# Binding an NlpC/P60 domain with a nanobody: a step-by-step look at the interface

The target is an NlpC/P60 domain-containing protein from Pseudomonadota; this family is best known for enzymes that cut peptides in the bacterial cell wall. The binder is a nanobody, numbered sequentially along the chain shown.

Target sequence: MDIPYRYGGNTPKGGFDCSGLIVYVYNKAAGIKLPRTIQLMSTKGRSIEGQPPAPGDLVFFNTTGEKYSHAGIYVGQGRFVHAPSAGGTVRLDYITSPYWAAKFTEARRITP

Starting nanobody: EVQLVESGGGLVQAGGSLRLSCVASGIATRKQLNAWYRQPPGNERDWVATIFYIVRTFADSVKGRFTVSRDNAKNTLYLQMNSLEPEDTATYYCWDLIKHIWGQGTLVTVSS

Co-folded model of the target and the binder:
């Protein structure tokens, strides 16, 4: 996945920021409309209370000193897809890597 | 109510190919999201692939050999398995990421 990170981006052609990727994919894949900001997304669905995430769950991280400052979509085998930051591209990372594990806030399940 | 039915399993020689199908019975609201899992004999279910619209991810053990596709007219998701190895022997399950439901499974046996 070589789609660039783009602040405010929400399309594959224009690039994505982290919340824009999630909004796009959930709308296109399931017709589910999520809020545009990570903070508002964190109020949707239900917390899985520390249980292992399943594919489709949102995973939230503290990258700025605030809990819910970054997010991605869990996709299996400890990996999540996200648009990480300016200068990067949409990619997979491991929740269990030292960097992401240290910043993990929670996972939430979007259900109908 | 949505039910998932897998098909296309069977006996195949190592190096061969199989194409598995996952059909949602009735009219499903889900568009392009699913996961494939497999359960080798005597083992737990292992994640194989996640399809989430433009996001398609694979377990490391099958990357480059397995691909996924969808026939929207038939509401069918496919798992194309190439260069099969005896360790690919398992019951393969389709899983709905939103409803969290499993199909009944289809057995794949790869002989050497």
């Amino acid at each position: 996945m070589d789609i660039p990170y783009r602040y405010g981006g929400n399309t594959p052609k224009g690039g994505f920021d982290c919340s824009g990727l999630i909004v796009y994919v959930y709308n296109k894949a399931a017709g589910i409309k999520l809020p545009r900001t990570i903070q508002l997304m964190s109020t949707k669905g239900r917390s899985i209370e520390g249980q292992p995430p399943a594919p489709g769950d949102l995973v939230f991280f503290n990258t700025t000193g605030e809990k819910y400052s970054h997010a991605g979509i869990y996709v299996g085998q400890g990996r999540f897809v996200h648009a990480p930051s300016a200068g990067g591209t949409v990619r997979l990372d491991y929740i269990t890597s030292p960097y992401w594990a240290a910043k993990f806030t929670e996972a939430r399940r979007i259900t109908p | 109510e949505v039910q998932l039915v897998e098909s296309g399993g069977g006996l195949v020689q190592a190096g061969g190919s199989l194409r598995l199908s996952c059909v949602a019975s009735g009219i499903a609201t889900r568009k392009q999201l699913n996961a494939w899992y497999r359960q080798p004999p005597g083992n737990e279910r292992d994640w194989v692939a996640t399809i989430f619209y433009i996001v398609r991810t694979f377990a490391d053990s099958v990357k480059g050999r397995f691909t996924v596709s969808r026939d929207n007219a038939k509401n069918t998701l496919y798992l194309q398995m190439n260069s099969l190895e005896p360790e690919d022997t398992a019951t393969y399950y389709c899983w709905d990421l939103i409803k969290h439901i499993w199909g009944q499974g289809t057995l794949v046996t790869v002989s050497s």

Everything below, structures and outcomes alike, was computed by models, and no experiment has checked any of it.

In the starting model, the binder's CDR1 (K31, Q32, L33) lay along the target's A29 and A30. In CDR2, F52 sat among the target's V25, Y26, A29 and I73, while Y53 covered Y24, K28 and A29. Further along, V55 touched V81, and T50 and T57 hydrogen-bonded through their side chains to the backbone of V75. Framework residue D60 formed a salt bridge with R79. From CDR3, W95 and L97 met the A54/P55 loop, I98 met A30, and H100 met R109.

Each step below was made on the best design so far and judged against it.

## Step 1: Y53D and H100M

With Y53 changed to D and H100 to M, the binder was predicted to bind much more weakly, and the best design so far stayed as it was. Y53 had covered the target's Y24, K28 and A29, and H100 had rested on R109. Neither new side chain could be placed with confidence. The contacts don't explain the loss: an acid near K28 might even have looked favorable on charge alone. The two changes can't be separated.

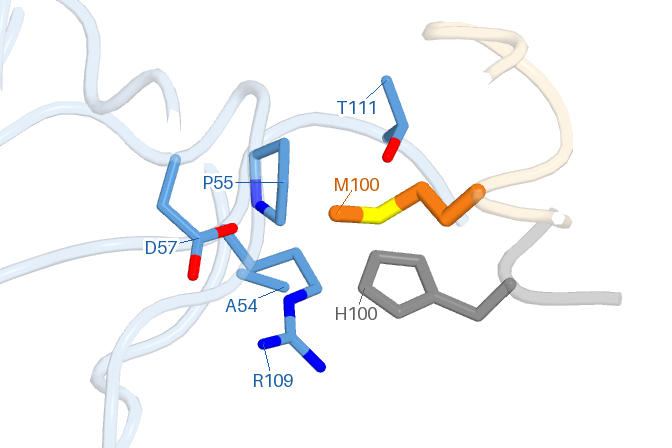
Close-up of H100M, with the old side chain in gray, the new one in orange and target residues, including P55, R109 and T111, in blue. Throughout, dashed lines are the polar contacts of just the one model drawn; the discussion ignores those that don't recur across predictions.

## Step 2: L33W and I98V

This pair, a larger side chain in CDR1 and a slightly smaller one in CDR3, was much less likely to bind, by the model. It was not kept. L33 had rested on the target's A29 and A30, and I98 also on A30. The modelled placement was too uncertain to show new contacts. Tryptophan may simply be too bulky beside those small alanines, though I98V could have contributed.

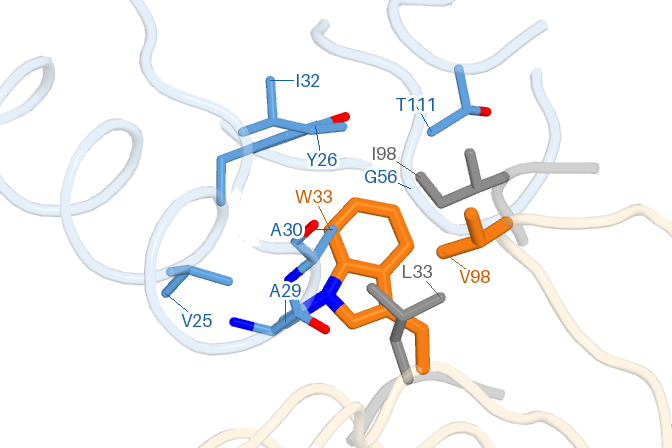
Close-up of L33W and I98V near target residues Y26, A29, A30 and T111.

## Step 3: Y53A

Cutting Y53 back to alanine made essentially no difference to predicted binding, so the change was not carried forward. The tyrosine's contacts with Y24, K28 and A29 gave way to smaller ones with V25 and K28. Elsewhere, W47 let go of R79 and W95 let go of P55. The large aromatic ring therefore seems to have contributed little here, which also suggests that losing it was not, by itself, what hurt step 1.

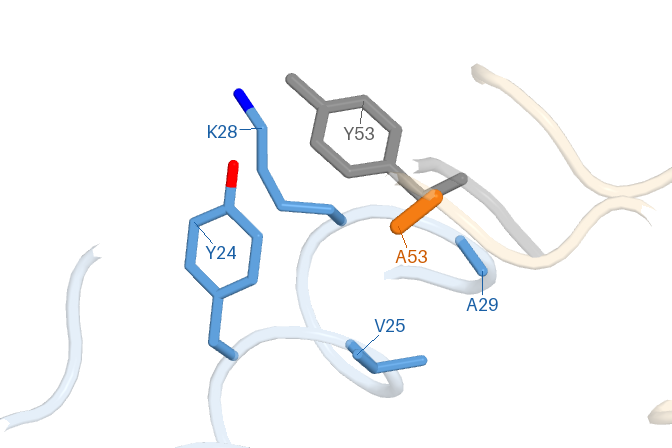
Close-up of Y53A near target residues Y24, V25, K28 and A29.

## Step 4: Q32S and F52Q

A large predicted loss followed from this pair, and the best design so far was unchanged. F52 had been surrounded by V25, Y26, A29 and I73 of the target; glutamine had no confident placement there. A polar side chain probably suits that mostly greasy patch poorly. Q32 had paired with A29 backbone to backbone, a bond that doesn't depend directly on its side chain, but its share of the loss is unknown.

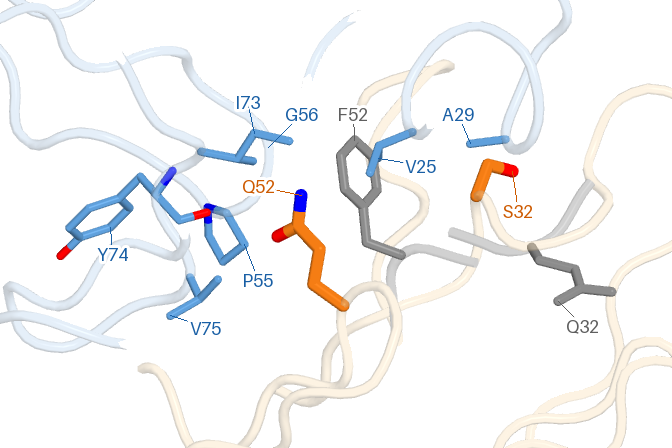
Close-up of F52Q and Q32S near target residues V25, A29, P55 and I73.

## Step 5: I54V and L97I

These two conservative swaps were predicted to bind more weakly, a plain loss rather than a large one, and were dropped. V54 lost the contact I54 had made with the target's Y24, perhaps because valine is shorter. I97 still touched P55, as L97 had. I98 picked up Y26, while W47 lost R79. The shorter reach at 54 may matter, but the pair leaves that open.

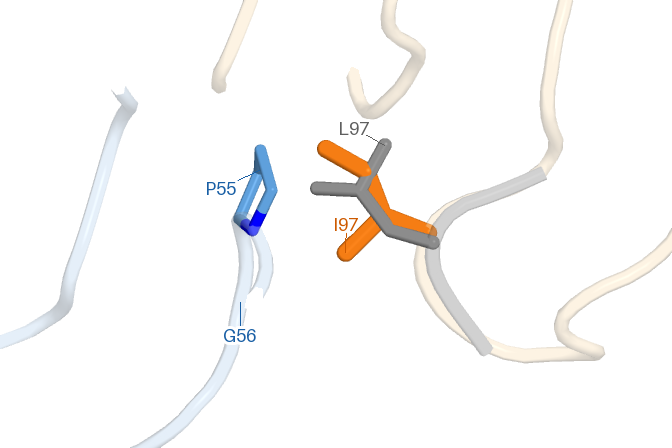
Close-up of L97I near target residues P55 and G56.

## Step 6: Q32R and F52S

The model again gave a much weaker binder, and neither change was kept. Serine replaced the phenylalanine that had filled the space by V25, Y26, A29 and I73, and arginine replaced Q32 beside A29. No new contacts could be read with confidence. Serine is both small and polar, so it would be expected to cover this hydrophobic patch badly; the added charge at 32 may also have played a part.

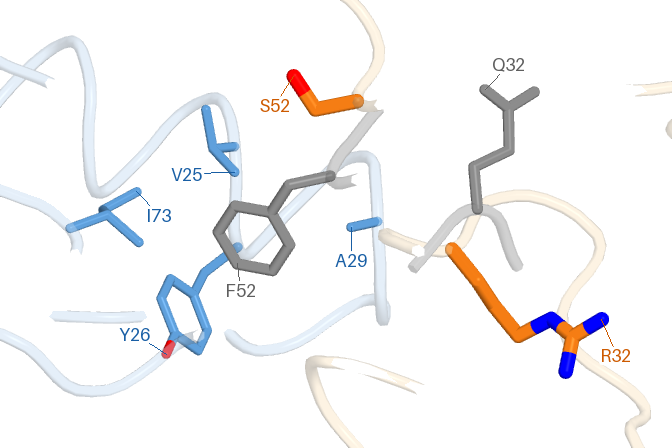
Close-up of F52S and Q32R near target residues V25, Y26, A29 and I73.

## Step 7: V55T and I98L

Here too the predicted loss was large, and the earlier design was retained. V55 had sat against the target's V81, and I98 against A30. Threonine is close to valine in size but carries a hydroxyl, which may be unwelcome against a hydrophobic valine. I98L was tested at the same time, so the blame can't be assigned.

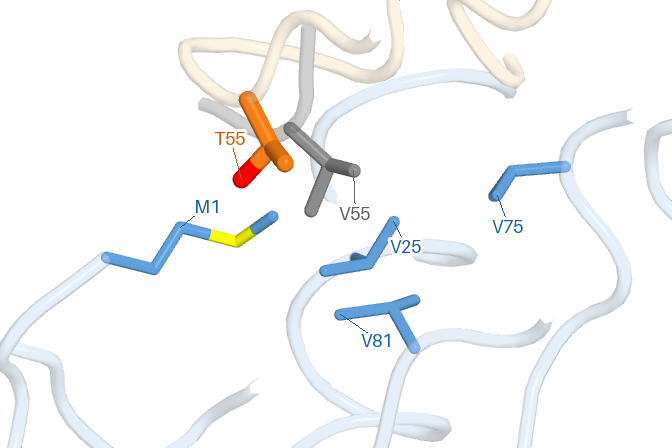
Close-up of V55T, the variant laid onto the earlier design's pose, near target residues M1, V25, V75 and V81.

## Step 8: L97F

On its own, this change was predicted to bind more weakly, by a plain margin, and was not kept. L97 had touched the target's P55; the phenylalanine found no dependable position. Its greater bulk may be hard to fit at this loop.

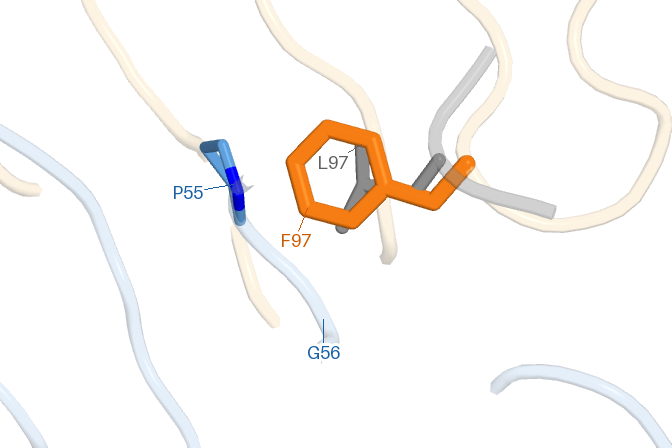
Close-up of L97F near target residues P55 and G56.

## Step 9: A35L and V55T

A much weaker binder was predicted, and both changes were left out. A35 had made no steady contact with the target, whereas V55 had touched V81. As in step 7, a hydroxyl facing V81 is a plausible cost, but the larger leucine at 35 could equally have disturbed the fit.

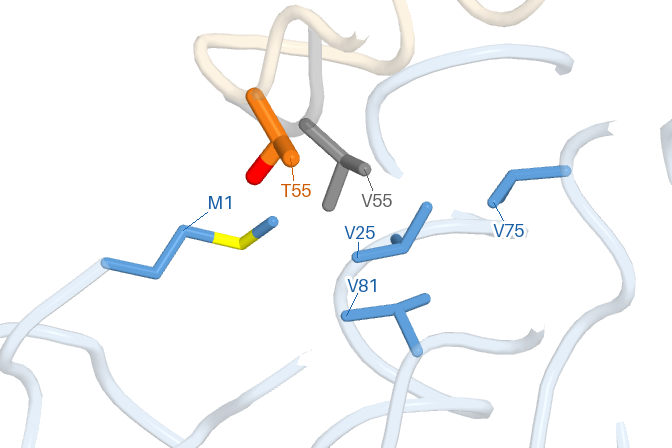
Close-up of V55T, the variant laid onto the earlier design's pose, near target residues M1, V25, V75 and V81.

## Step 10: T50V and Y53H

This pair was far less likely to bind, by the model, so the best design so far still stood. The side chain of T50 had hydrogen-bonded to the backbone of the target's V75, and valine's side chain cannot do that. Histidine took over from Y53 near Y24, K28 and A29. Losing the T50 bond is a reasonable suspect, not an isolated cause.

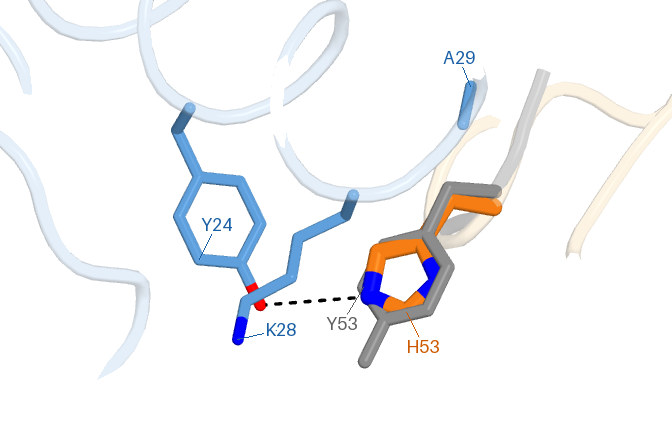
Close-up of Y53H near target residues Y24, K28 and A29.

## Step 11: F52L and L97N

This pair brought a predicted gain, and both changes were carried forward. L52 touched only I73, fewer residues than F52 had, but stayed hydrophobic. N97 hydrogen-bonded through its side chain to the backbone of P55 and to T111, with a further bond from its own backbone to T111. L33 also reached Y26, and both A35 and T50 met P55. The polar asparagine probably helped by bonding with this loop, though F52L came with it.

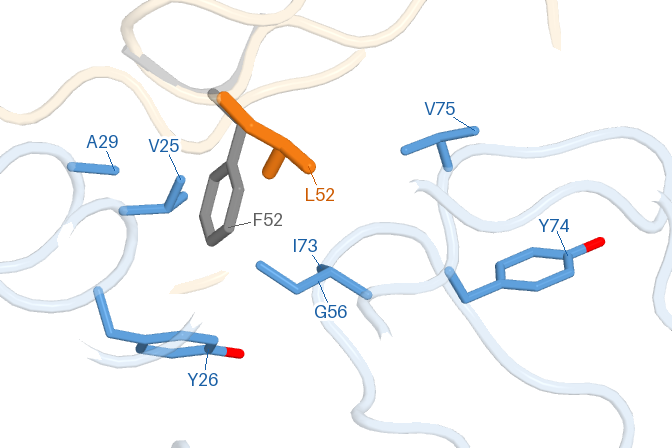
Close-up of F52L near target residues V25, Y26, A29 and I73.

## Step 12: Y53A and F58V

Built on step 11, this pair was predicted to bind more tightly still, and it became the best design so far. A53 made only light contact with V25, K28 and A29. V58 kept the backbone hydrogen bond to R79 that F58 had made. Around them, I54 reached F16, D60 hydrogen-bonded to Y94 and H100 met P112, while T57 lost L92. Y53A had been neutral in the starting design, so F58V may matter more, but the new background prevents a firm split.

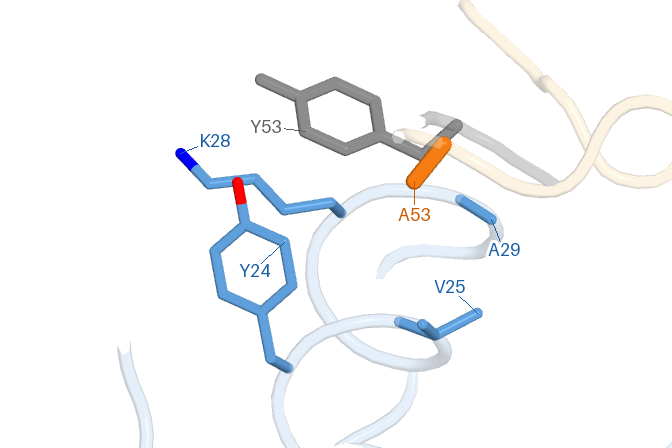
Close-up of Y53A near target residues Y24, V25, K28 and A29.

## Step 13: V58P

Proline at 58 was predicted to cause a large loss, and V58 was kept. Oddly, the backbone hydrogen bond to R79 survived and T57 regained L92; only H100's contact with P112 disappeared. The contacts therefore don't account for the size of the drop. Proline's stiff backbone may strain this stretch of CDR2.

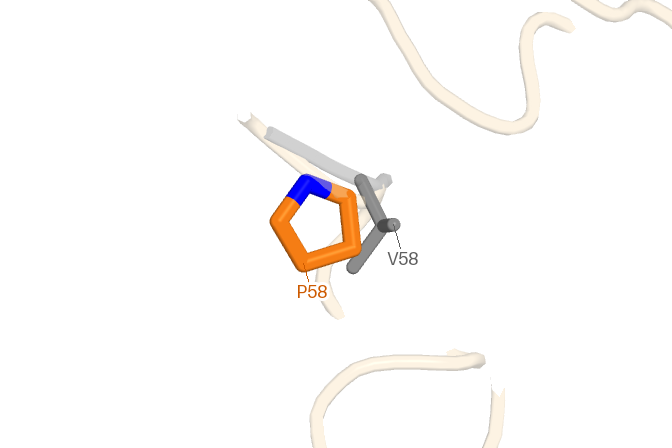
Close-up of V58P, where no target residue is close enough to be drawn.

## Step 14: T57D

This single change gave a predicted gain and was carried forward. T57 had rested on V75; D57 touched V75 and L92 and formed a salt bridge with the target's R79. Opposite charges offer a simple explanation. There were costs: W47 lost R79, D60 lost its bond to Y94, and the binder's K63 now lay near the like-charged R79.

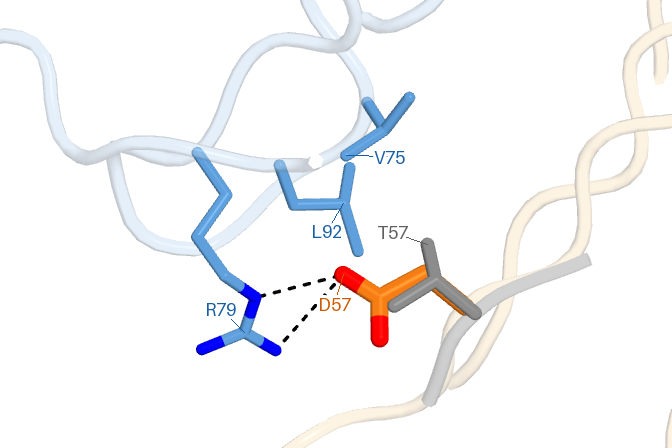
Close-up of T57D near target residues V75, R79 and L92.

## Step 15: L33M and W95V

Predicted binding was about level with the best design so far, which stayed in place. M33 lost L33's contacts with Y26, A29 and A30, and V95 lost W95's with A54 and P55. In partial exchange, A53 touched V25, N97 rested on P55 and I98 met Y26, although N97 gave up its hydrogen bonds to the P55 and T111 backbones. Those shifts may have roughly offset one another.

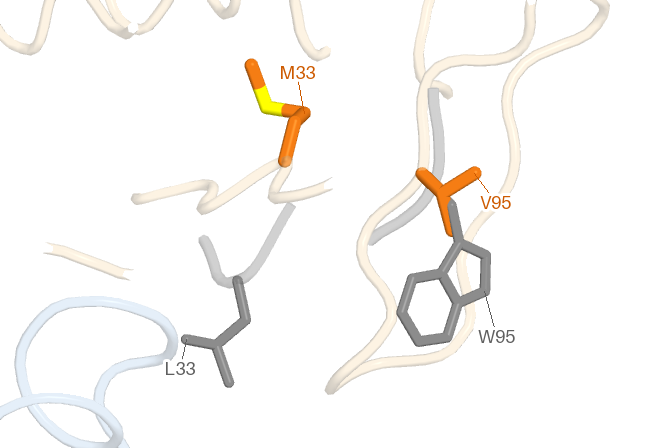
Close-up of L33M and W95V, the old binder laid onto the new pose, where no target residue is close enough to be drawn.

## Step 16: L33G and D57M

A large predicted loss ruled this pair out. G33, with no side chain, dropped the contacts with Y26, A29 and A30. M57 still touched V75, R79 and L92 but, being uncharged, could not keep the salt bridge. V58's backbone bond to R79 went too. Either change could be responsible.

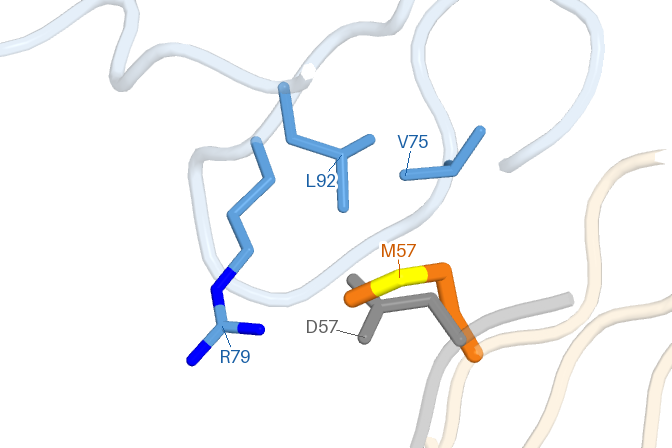
Close-up of D57M near target residues V75, R79 and L92.

## Step 17: L52F and D57R

Restoring phenylalanine at 52 while reversing the charge at 57 was predicted to weaken binding greatly, and neither change was kept. D57 had been paired with the target's R79; an arginine there would put two positive charges close together, a likely source of repulsion. The effect of L52F can't be judged separately.

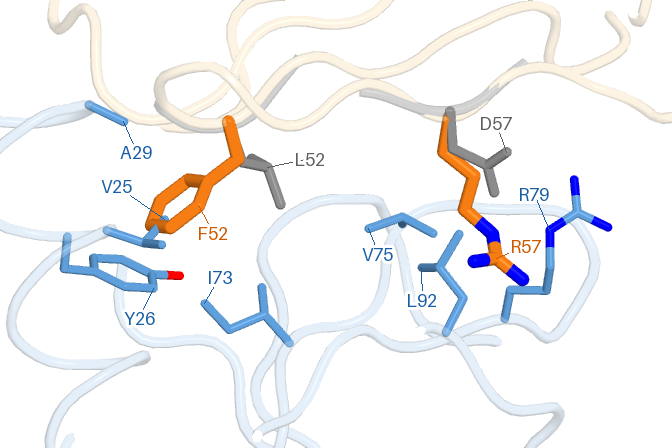
Close-up of L52F and D57R, the variant laid onto the earlier design's pose, near target residues A29, I73, R79 and L92.

## Step 18: L52E

This lone change was also predicted to bind much more weakly, and L52 stayed. The leucine had rested on I73, and glutamate could not be placed confidently. A negative charge probably fits poorly against that hydrophobic neighbor.

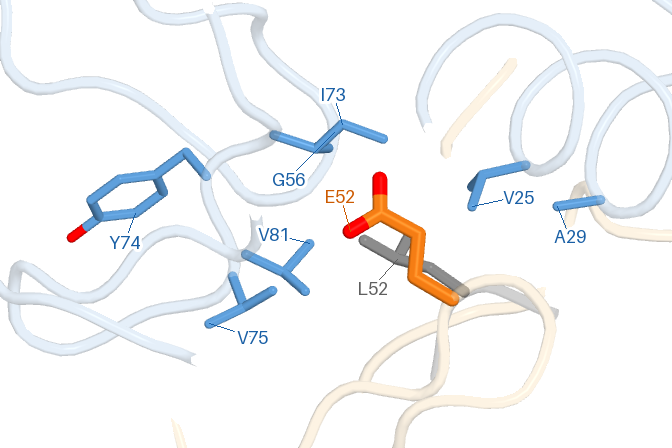
Close-up of L52E, the variant laid onto the earlier design's pose, near target residues V25, A29, I73 and V81.

## The best design overall

The best design is the one from step 14. It carries F52L, Y53A, T57D, F58V and L97N, and is predicted to bind much more tightly than the start.

Final nanobody: EVQLVESGGGLVQAGGSLRLSCVASGIATRKQLNAWYRQPPGNERDWVATILAIVRDVADSVKGRFTVSRDNAKNTLYLQMNSLEPEDTATYYCWDNIKHIWGQGTLVTVSS

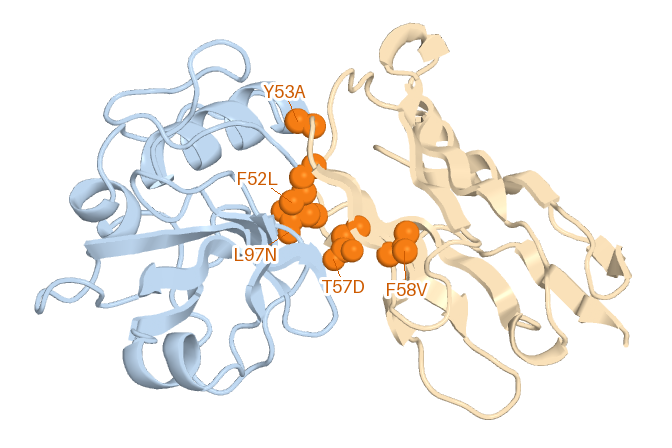
The whole final complex, with the target in pale blue, the binder in pale orange and the side chains that differ from the start as orange spheres.

## What this target wants from a binder

The predictions favor a CDR2 that is hydrophobic at one end and acidic at the other. Position 52, near I73, favors a hydrophobic side chain: glutamate failed alone, and glutamine and serine failed in pairs. Whether leucine beats phenylalanine is unsettled. Position 57 favors aspartate, which can pair with R79 alongside D60; methionine and arginine there both came with large losses, though each had a partner change.

Position 55 seems to prefer valine against V81, since threonine appeared in two poor pairs. T50 is worth keeping for its bond to V75, on the evidence of one pair. At 58, valine is acceptable and proline is best avoided. Position 53 tolerates alanine, so a large ring isn't needed there.

In CDR3, position 97 appears to suit asparagine, which can hydrogen-bond with P55 and T111; phenylalanine was worse alone, and isoleucine was worse in a pair. In CDR1, L33 offers useful contact with Y26, A29 and A30, but methionine was tolerated alongside W95V, so leucine isn't strictly required. Tryptophan and glycine at 33 look risky, with the caveat that each was tried only with another change.